Antibody Fv designs against an Asp23/Gls24 family protein

A binder at this site has to cover exposed leucines while accommodating the lysines, glutamates and aspartates around them. Burying nonpolar surface generally pays, but taking water away from a charged group is costly unless it finds a new partner. The target is an Asp23/Gls24 family envelope stress response protein from Actinomycetota, possibly a single domain of it, and the site spans two helical stretches and the loops that follow them. All structures and effects described here are predicted, and none is measured.

Target sequence: MKAVSLNIFQDKKLIALAVESAVDKMKGVLLTRVRAVGESYPYSPDVPGVWVHGPDREGRYTVDIYVTLAVSGTTIPEMANRLRAEIWEQLHKEGIDMADRVTSVDIYVEDLVLAV

Starting Fv: VH: QVQLTESGPGLVAPSQSLSITCTVSGFDFFFYAVHWVRQPPGKGLEWLVVIYFNGSTHYNSALKSRLSISKDNSKSQVFLKMNSLQTDDTAMYYCARLRHGNYWGQGTTLTVSS VL: DIELTQSPATLSVTPGDSVSLSCRASQSVSDNLHWYQQKSHESPRLLIKYADRLESGIPSRFSGSGSGTDFTLSINSVETEDFGMYFCQQDYDNPQTFGGGTKLEIK

Here is the predicted structure of the unmutated complex.
């Protein structure tokens, strides 16, 4: 039997892990503190700074990501676009069949630091 | 804490089949891909196969016809099978979780000898 | 399949020397290149992930650089515990692959 989607908790944790992989790969991006208070769930607390919302009636999710950026030789919008692209790549590479069901990734820059 | 432990037969005759088990603890096994990697004595590392959370797999191209992998989420176990063993399949066999941390088992030695 | 070619095959050094190990990919692997250390009778140990990110717990004398096809692992002031095998690994594409390794040995 092919596992398409087991439940909301599993979906949200798998999406959050894909985001963690993208942040881990990408230079100059750190996840910051979770703004999770008041959101119902289920989601994994293992990935602070990532919020996965949904699903909607069509089974689709949206993602909010809270980051600190270390900017060097590029712009904040360009870094955000590269992070979105990497997240889409990781959704495909994590063995997750949910890339088409994530409709938006919104990136909230909470702090900037000088590149080290 | 995160642990992976391999268990296998140790010694096998040529042309027989290998079956080794990776038992996992210390993390929610369902969410993580597990890899198998082998190392012949005195030689380098050779990647064999990955199994993802949803059961999908990718195999080493040269060994694909002889390898299969499966898992049992309820037992937190991954099973590697290899057919038509030859003496050059003698190696240490590792299971590993390579993403979201990097964790390897201690390995299990397979010797293929008549 | 993406081939990884490591050079040199063996590098003989004295403690305190600084060294660089090379890994060349047969096609671009972006930044998906990782470096491992392996000592005799031990499992591999991740040193550097994504070309240049130091893994937690790894001494700062290790560093990595490169992208695409040409990658370097550097060890500043080699210590006696650093002798052993070093492997690069790519996970850009399946099947994943390892390089043939570089042996770092005492001169």
């Amino acid at each position: 039997m092919k596992a398409v989607s087991l439940n909301i908790f599993q979906d949200k944790k798998l999406i959050a892990l894909a985001v963690e992989s993208a942040v881990d790969k990408m230079k100059g991006v750190l996840l910051t503190r979770v703004r999770a208070v008041g959101e119902s769930y289920p989601y994994s607390p293992d990935v602070p700074g990532v919020w996965v919302h949904g699903p909607d009636r069509e089974g689709r999710y949206t993602v909010d990501i809270y980051v600190t950026l270390a900017v060097s030789g590029t712009t904040i919008p360009e870094m955000a676009n590269r992070l979105r692209a990497e997240i889409w790549e990781q959704l495909h590479k994590e063995g997750i069949d949910m890339a088409d069901r994530v409709t938006s990734v919104d990136i909230y820059v909470e702090d900037l630091v000088l590149a080290v | 804490q995160v642990q992976l432990t391999e268990s296998g037969p140790g010694l096998v005759a040529p042309s027989q089949s290998l079956s080794i088990t990776c038992t996992v603890s210390g993390f929610d096994f369902f969410f993580y891909a597990v890899h198998w990697v082998r190392q012949p004595p005195g030689k380098g590392l050779e990647w064999l196969v990955v199994i993802y959370f949803n059961g999908s797999t990718h195999y080493n191209s040269a060994l694909k016809s002889r390898l299969s992998i499966s898992k049992d989420n309820s037992k937190s176990q991954v099973f590697l099978k290899m057919n038509s063993l030859q003496t050059d399949d003698t190696a240490m066999y590792y299971c590993a979780r390579l993403r979201h941390g990097n964790y390897w088992g201690q390995g299990t030695t397979l010797t293929v000898s008549s | 399949d993406i081939e990884l070619t490591q050079s040199p095959a063996t590098l003989s050094v004295t403690p305190g020397d600084s060294v660089s190990l090379s890994c060349r990919a047969s096609q671009s692997v972006s930044d998906n290149l990782h470096w491992y250390q392996q000592k005799s009778h031990e499992s591999p140990r991740l040193l550097i992930k994504y070309a240049d990110r130091l893994e937690s717990g790894i001494p700062s004398r290790f560093s990595g650089s490169g992208s695409g096809t040409d990658f370097t692992l550097s060890i500043n002031s080699v210590e006696t515990e650093d002798f052993g095998m070093y492997f690069c690994q790519q996970d850009y594409d399946n099947p994943q692959t390892f390089g043939g390794g570089t042996k770092l040995e005492i001169k």

Binder residues carry HC or LC for the heavy or light chain, and residues without a prefix belong to the target. Numbering runs sequentially along each chain and follows no antibody scheme.

At the start, HC F30, HC F31, HC Y32 and HC F53 cover the helix around Q10, L14 and L17. HC R99 and HC H100, in CDR-H3, make polar contacts around S21 and E94, while the LC mainly faces V23 to K27. Each design is made from and compared with the template, the best design so far.

The first design combines F to P at HC position 53 with Y to R at LC position 50, and the predicted effect is strongly negative. In the template, HC F53 rests against L14, G95 and I96, and LC Y50 lies over D24 and K25. The variant cannot be placed reliably on the target, so its contacts are unknown. Losing both aromatic rings is a plausible cause, but neither edit can be singled out.

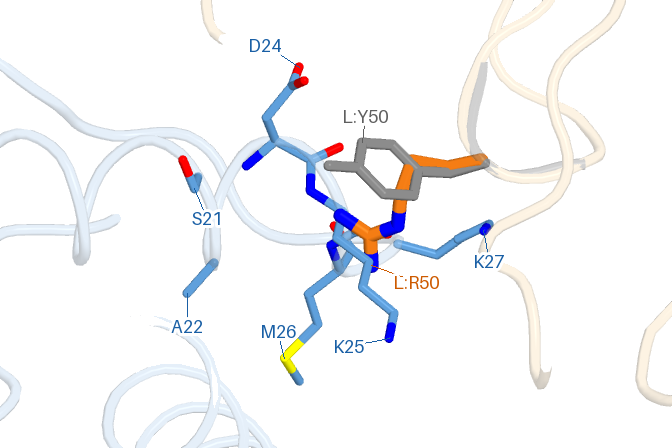
Y to R at LC position 50, with the variant laid onto the template's pose, showing the old side chain in gray, the new in orange and target residues including D24, K25 and K27 in blue. The close-ups each come from a single predicted structure, whose polar contacts are dashed; the text goes by what most predictions agree on, which may be fewer bonds.

Y to E at LC position 50, made alone, is predicted to impair binding. Again no dependable pose emerges. Glutamate gives up the ring that covers D24 and K25, and its charge may be unwelcome beside D24 despite the nearby lysines.

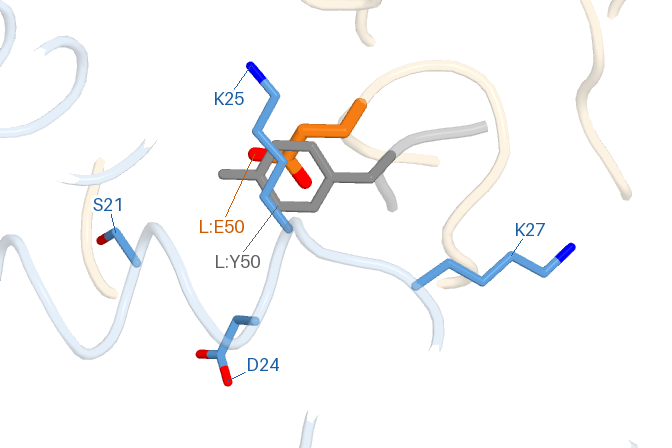
Y to E at LC position 50, with target S21, D24, K25 and K27.

With R to K at LC position 53 and Y to K at LC position 92, the design comes out ahead in the prediction. LC K53 keeps the arginine's hydrogen bonds to the backbone of D24 and M26, though not to V23. The backbone of LC Y92 bonds to K93, whereas LC K92 has no steady partner here. The HC contacts shift too: HC S56 and HC H58 take over at E94 from HC R99 and HC H100, and HC N54 releases G95. These exchanges do not clearly explain the gain. Both edits enter the template.

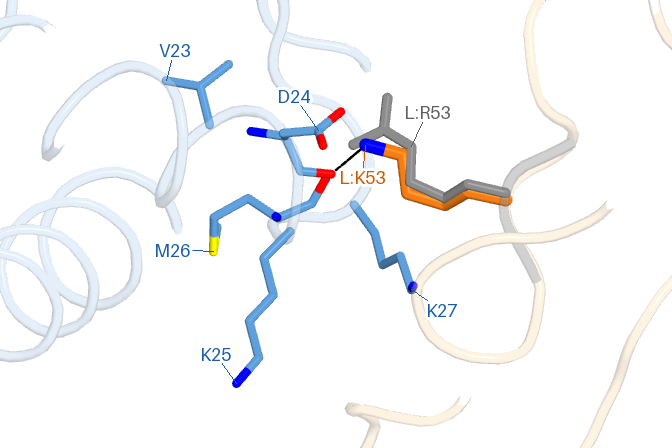
R to K at LC position 53, beside target V23 through K27.

Pairing N to Q at LC position 32 with Y to S at LC position 50 is computed to be unfavorable. LC Q32 retains the hydrogen bond to K25 and adds one to K93, and LC D31 gains a salt bridge to K25. Serine, however, only grazes K25, where tyrosine covers both it and D24. The added polar contacts may not repay that lost coverage, although either edit could contribute.

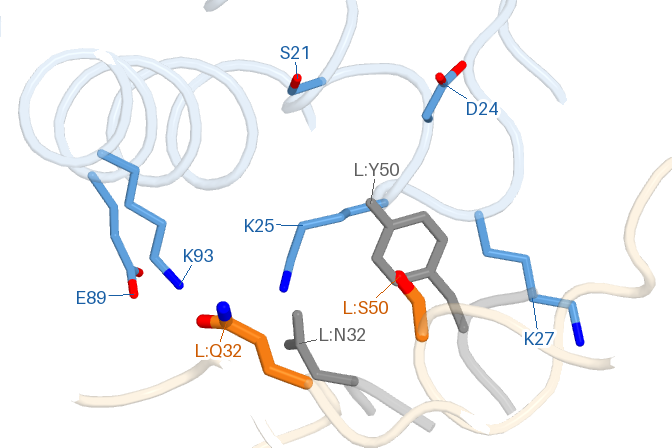
N to Q at LC position 32 and Y to S at LC position 50, with target D24, K25 and K93.

After H to R at HC position 100, predicted affinity is lower. Histidine fits against L17 and S21 and hydrogen-bonds to E20 and S21. Arginine still touches L17 but trades those bonds for a salt bridge with E94, and HC Y32 loses contact with L17. A compact polar ring seems to suit this part of the helix better than a long, flexible cation.

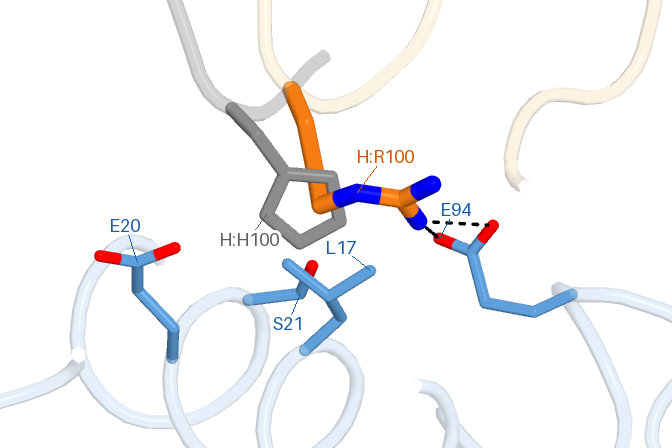
H to R at HC position 100, among target L17, E20, S21 and E94.

F to L at HC position 30, together with H to R at HC position 100, comes out far behind in the prediction. The arginine again leaves E20 and S21 for E94. HC L30 touches Q10, as phenylalanine does, and adds a hydrogen bond to it from its own backbone. Since the drop exceeds that for arginine alone, leucine appears to carry a further cost, perhaps because it offers Q10 no flat ring face.

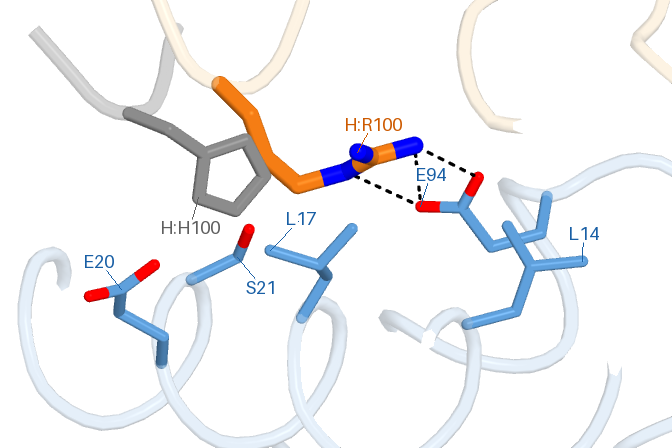
H to R at HC position 100, with target L14, L17, E20, S21 and E94.

For F to Y at HC position 30 with Y to H at HC position 52, the predicted effect is positive. HC Y30 keeps a ring against Q10. HC H52 only brushes E94, whereas the tyrosine lies against E94 and G95. Meanwhile E94 regains its salt bridge with HC R99 and parts from HC S56 and HC H58. The smaller histidine may leave room for that charge pair, but the gain cannot be assigned to one edit. Both are carried forward.

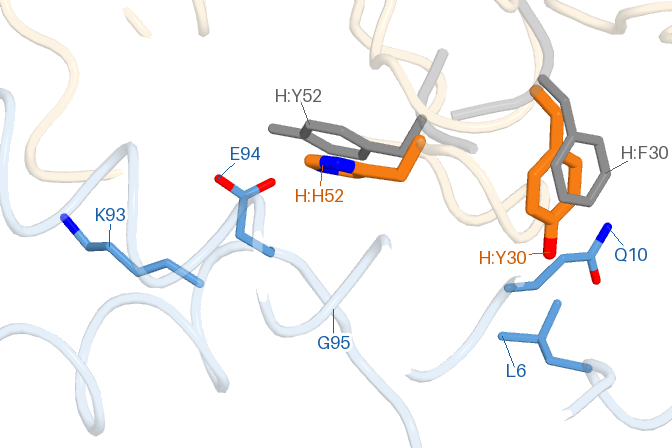
F to Y at HC position 30 and Y to H at HC position 52, with target Q10, E94 and G95.

F to Y at HC position 53 is predicted to improve binding. The ring stays against L14 and I96, gives up contact with G95, and now has hydrogen bonds to both the backbone and side chain of D97. HC N54 also bonds to D97, and HC H52 settles against E94. Tyrosine probably suits this boundary because it preserves the nonpolar contact while extending a hydroxyl toward the polar loop. This design becomes the template.

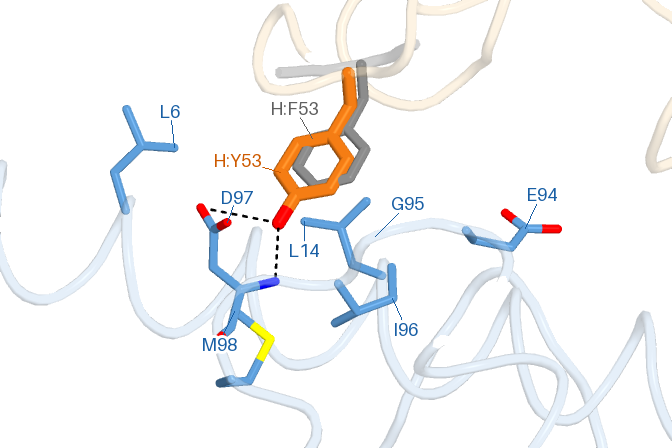
F to Y at HC position 53, with target L14, G95, I96 and D97.

H to K at HC position 58 leaves predicted affinity about the same. Neither residue makes a lasting target contact in this setting, so the added charge presumably has little to act on. The template keeps histidine.

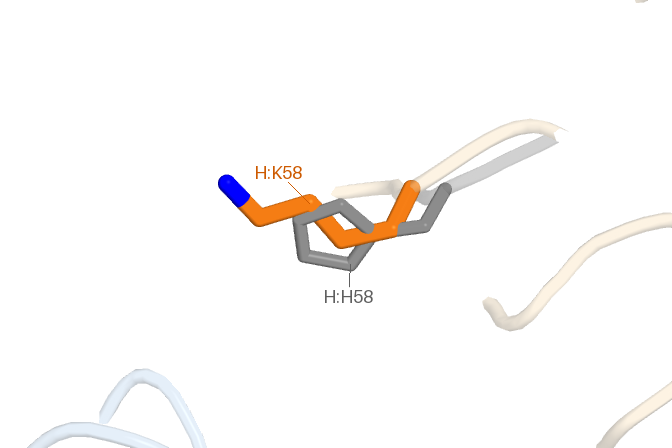
H to K at HC position 58, with no target residue near enough to draw.

The combination of F to Y at HC position 31 and N to Y at HC position 54 is computed to be highly unfavorable. HC Y31 covers Q10, K13, L14 and L17 just as phenylalanine does. HC Y54 leaves the asparagine's partner D97 and lies against E94 and G95, bonding to their backbone. Next to it, HC Y53 loses I96 and its bond to the D97 backbone. Crowding of CDR-H2 is a plausible reading, though a cost from the hydroxyl of HC Y31 cannot be excluded.

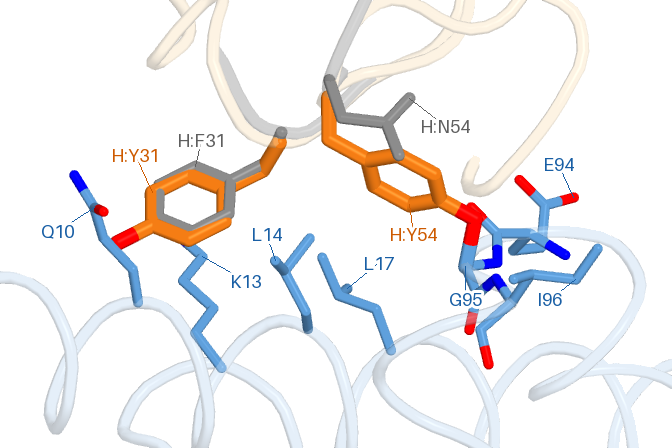
F to Y at HC position 31 and N to Y at HC position 54, with target Q10, L14, L17, E94 and G95.

On its own, N to Q at LC position 32 has a negative predicted effect. Either amide hydrogen-bonds to K25. Elsewhere LC D31 gains a salt bridge to K25, and HC H52 slips off E94. The contacts give no clear reason for the loss.

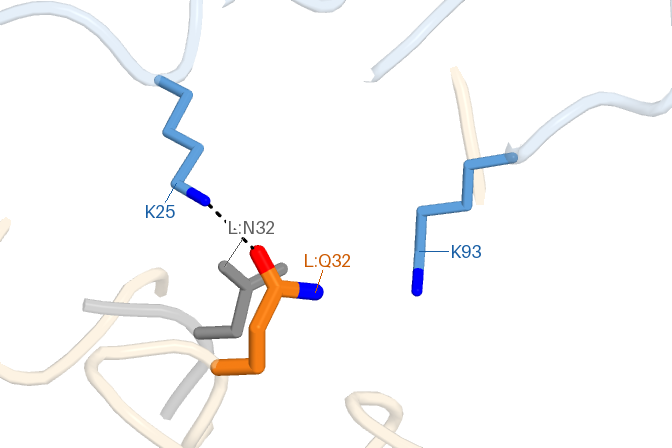
N to Q at LC position 32, near target K25 and K93.

R to Q at HC position 99 and K to W at LC position 53 together give much lower predicted affinity. Glutamine replaces the salt bridge to E94 with a hydrogen bond and loses Q90, although it also removes a positive charge close to K93. Tryptophan leans on K27 without the lysine's bonds to the backbone of D24 and M26, and LC K49 loses its salt bridge with D24. Weaker electrostatic pairing on either chain, or both, could account for the result.

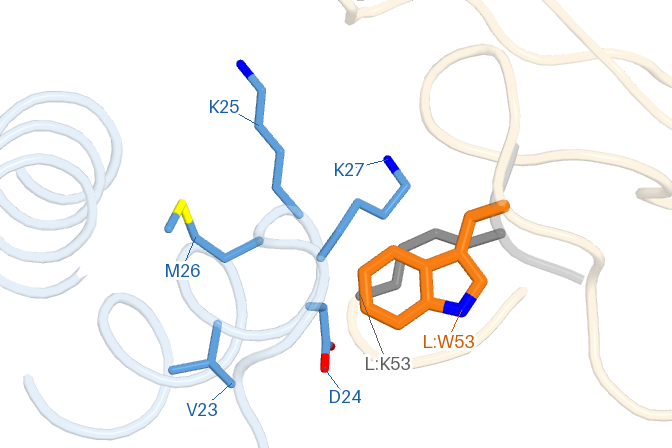
K to W at LC position 53, alongside target V23 through K27.

Y to M at LC position 50 is predicted to impair binding severely. Methionine reaches K25 but no longer covers D24, and HC H52 loses its contact with E94. Taken with the earlier substitutions here, this suggests that nonpolar bulk is not enough, and that the site favors a broad ring spanning D24 and K25.

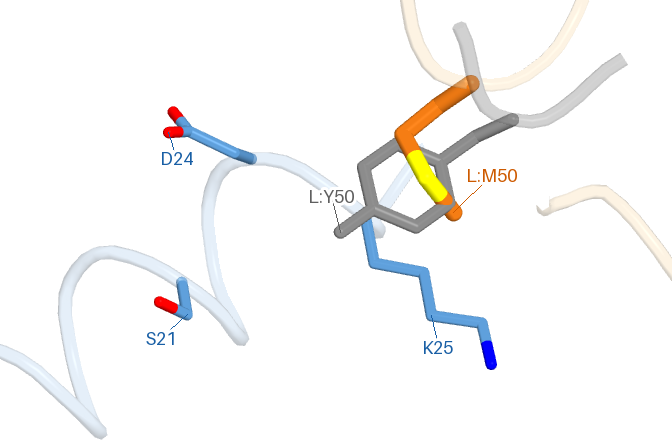
Y to M at LC position 50, with target S21, D24 and K25.

The design with Y to S at HC position 53 and D to E at LC position 52 comes out far behind in the prediction. HC S53 bonds to Q10 through its backbone but forfeits L14, I96 and D97, and HC N54 also loses its bond to D97. LC E52 preserves the salt bridge with K27 and rests against that residue. The serine is therefore the likelier cause, though it is not tested alone.

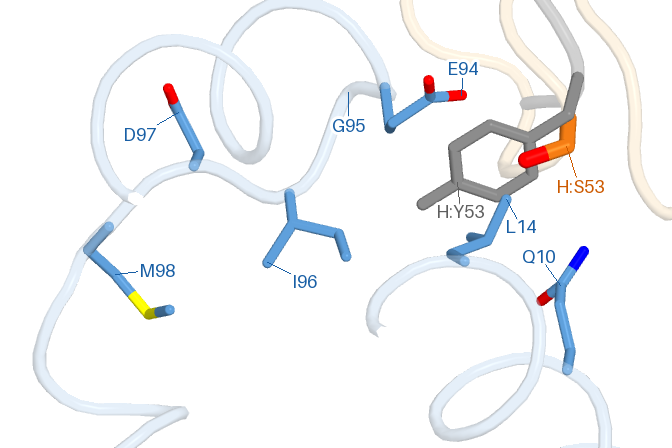
Y to S at HC position 53, with target Q10, L14, I96 and D97.

For Y to K at HC position 53 with D to N at LC position 91, the predicted effect is strongly negative. Lysine abandons L14, I96 and D97 to touch Q10 and form a salt bridge with D11. LC N91 lies against K93 without the aspartate's backbone hydrogen bond. HC Y32 also loses L17, and HC H100 its bond to E20. The new charge pair apparently cannot offset these losses, whichever edit drives them.

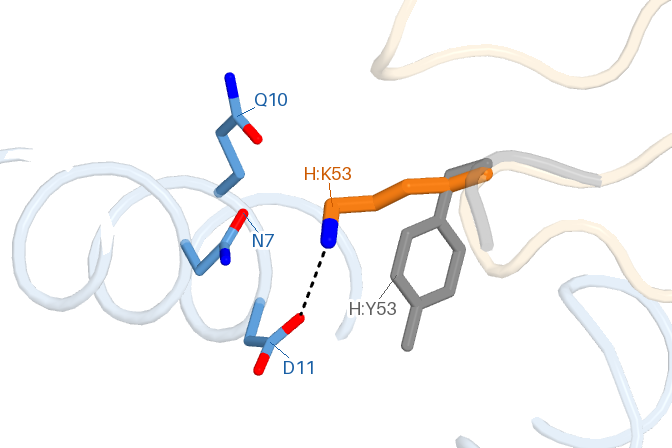
Y to K at HC position 53, with the template laid onto the new pose near target N7, Q10 and D11.

Y to L at HC position 30 plus D to Y at LC position 52 is computed to be unfavorable. HC L30 meets Q10 through a backbone hydrogen bond in place of ring contact, and LC Y52 touches K27 but cannot form the aspartate's salt bridge. HC F31 also loses L17, and HC Y53 its bond to the D97 side chain. Both the missing ring and the missing charge may matter.

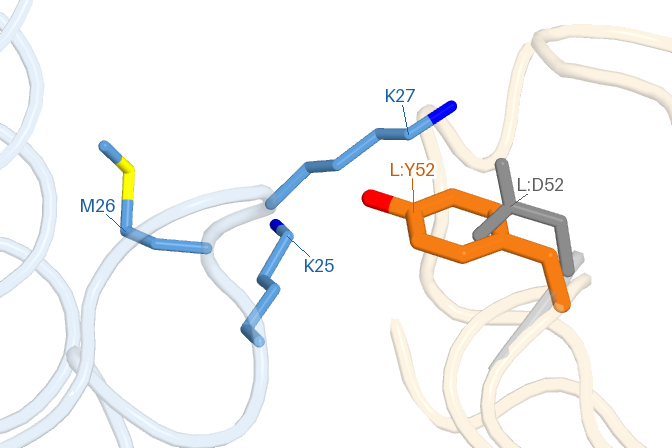
D to Y at LC position 52, next to target K25, M26 and K27.

With Y to Q at HC position 30 and D to E at LC position 31, predicted affinity is lower. LC D31 only skims K25 and K27, and LC E31 only K25. HC Q30 repeats the preceding pattern: a backbone bond to Q10 replaces ring contact, HC F31 loses L17, and HC Y53 loses its bond to the D97 side chain. The recurrence suggests that a ring here helps seat nearby residues, although these paired edits do not prove it.

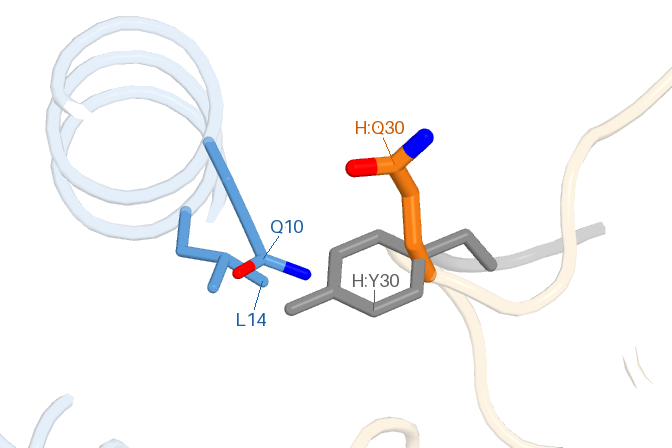
Y to Q at HC position 30, with target Q10 and L14.

The best design overall is the template completed by F to Y at HC position 53. It also carries F to Y at HC position 30, Y to H at HC position 52, R to K at LC position 53 and Y to K at LC position 92. Its predicted affinity is much higher than that of the starting Fv, and its interface is modelled with confidence. In this complex LC K92 forms a salt bridge with E89.

Final Fv: VH: QVQLTESGPGLVAPSQSLSITCTVSGFDFYFYAVHWVRQPPGKGLEWLVVIHYNGSTHYNSALKSRLSISKDNSKSQVFLKMNSLQTDDTAMYYCARLRHGNYWGQGTTLTVSS VL: DIELTQSPATLSVTPGDSVSLSCRASQSVSDNLHWYQQKSHESPRLLIKYADKLESGIPSRFSGSGSGTDFTLSINSVETEDFGMYFCQQDKDNPQTFGGGTKLEIK

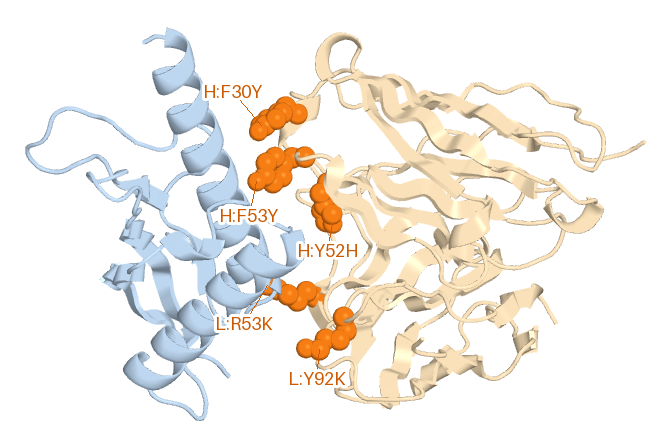
The whole final complex, with the target in pale blue, the binder in pale orange and side chains that differ from the start as orange spheres.

For this target, the predictions favor aromatic coverage combined with well-placed polar groups. The clearest evidence comes from single edits: tyrosine at LC position 50 to span D24 and K25, tyrosine at HC position 53 to cover L14 and I96 while bonding to D97, histidine over arginine at HC position 100 beside E20 and S21, and asparagine over glutamine at LC position 32 beside K25.

Paired edits give more tentative support to a ring at HC position 30, to HC F31 along the helix, and to the compact HC H52 and HC N54 on either side of HC Y53. They likewise favor keeping HC R99 opposite E94, an acid at LC position 52 opposite K27, and a cationic hydrogen-bond donor at LC position 53 for the backbone of D24 and M26. HC position 58 appears to tolerate lysine. The predictions argue against replacing the interface rings with small or flexible side chains, against bulk at HC position 54, and against trading a close fit for a new salt bridge.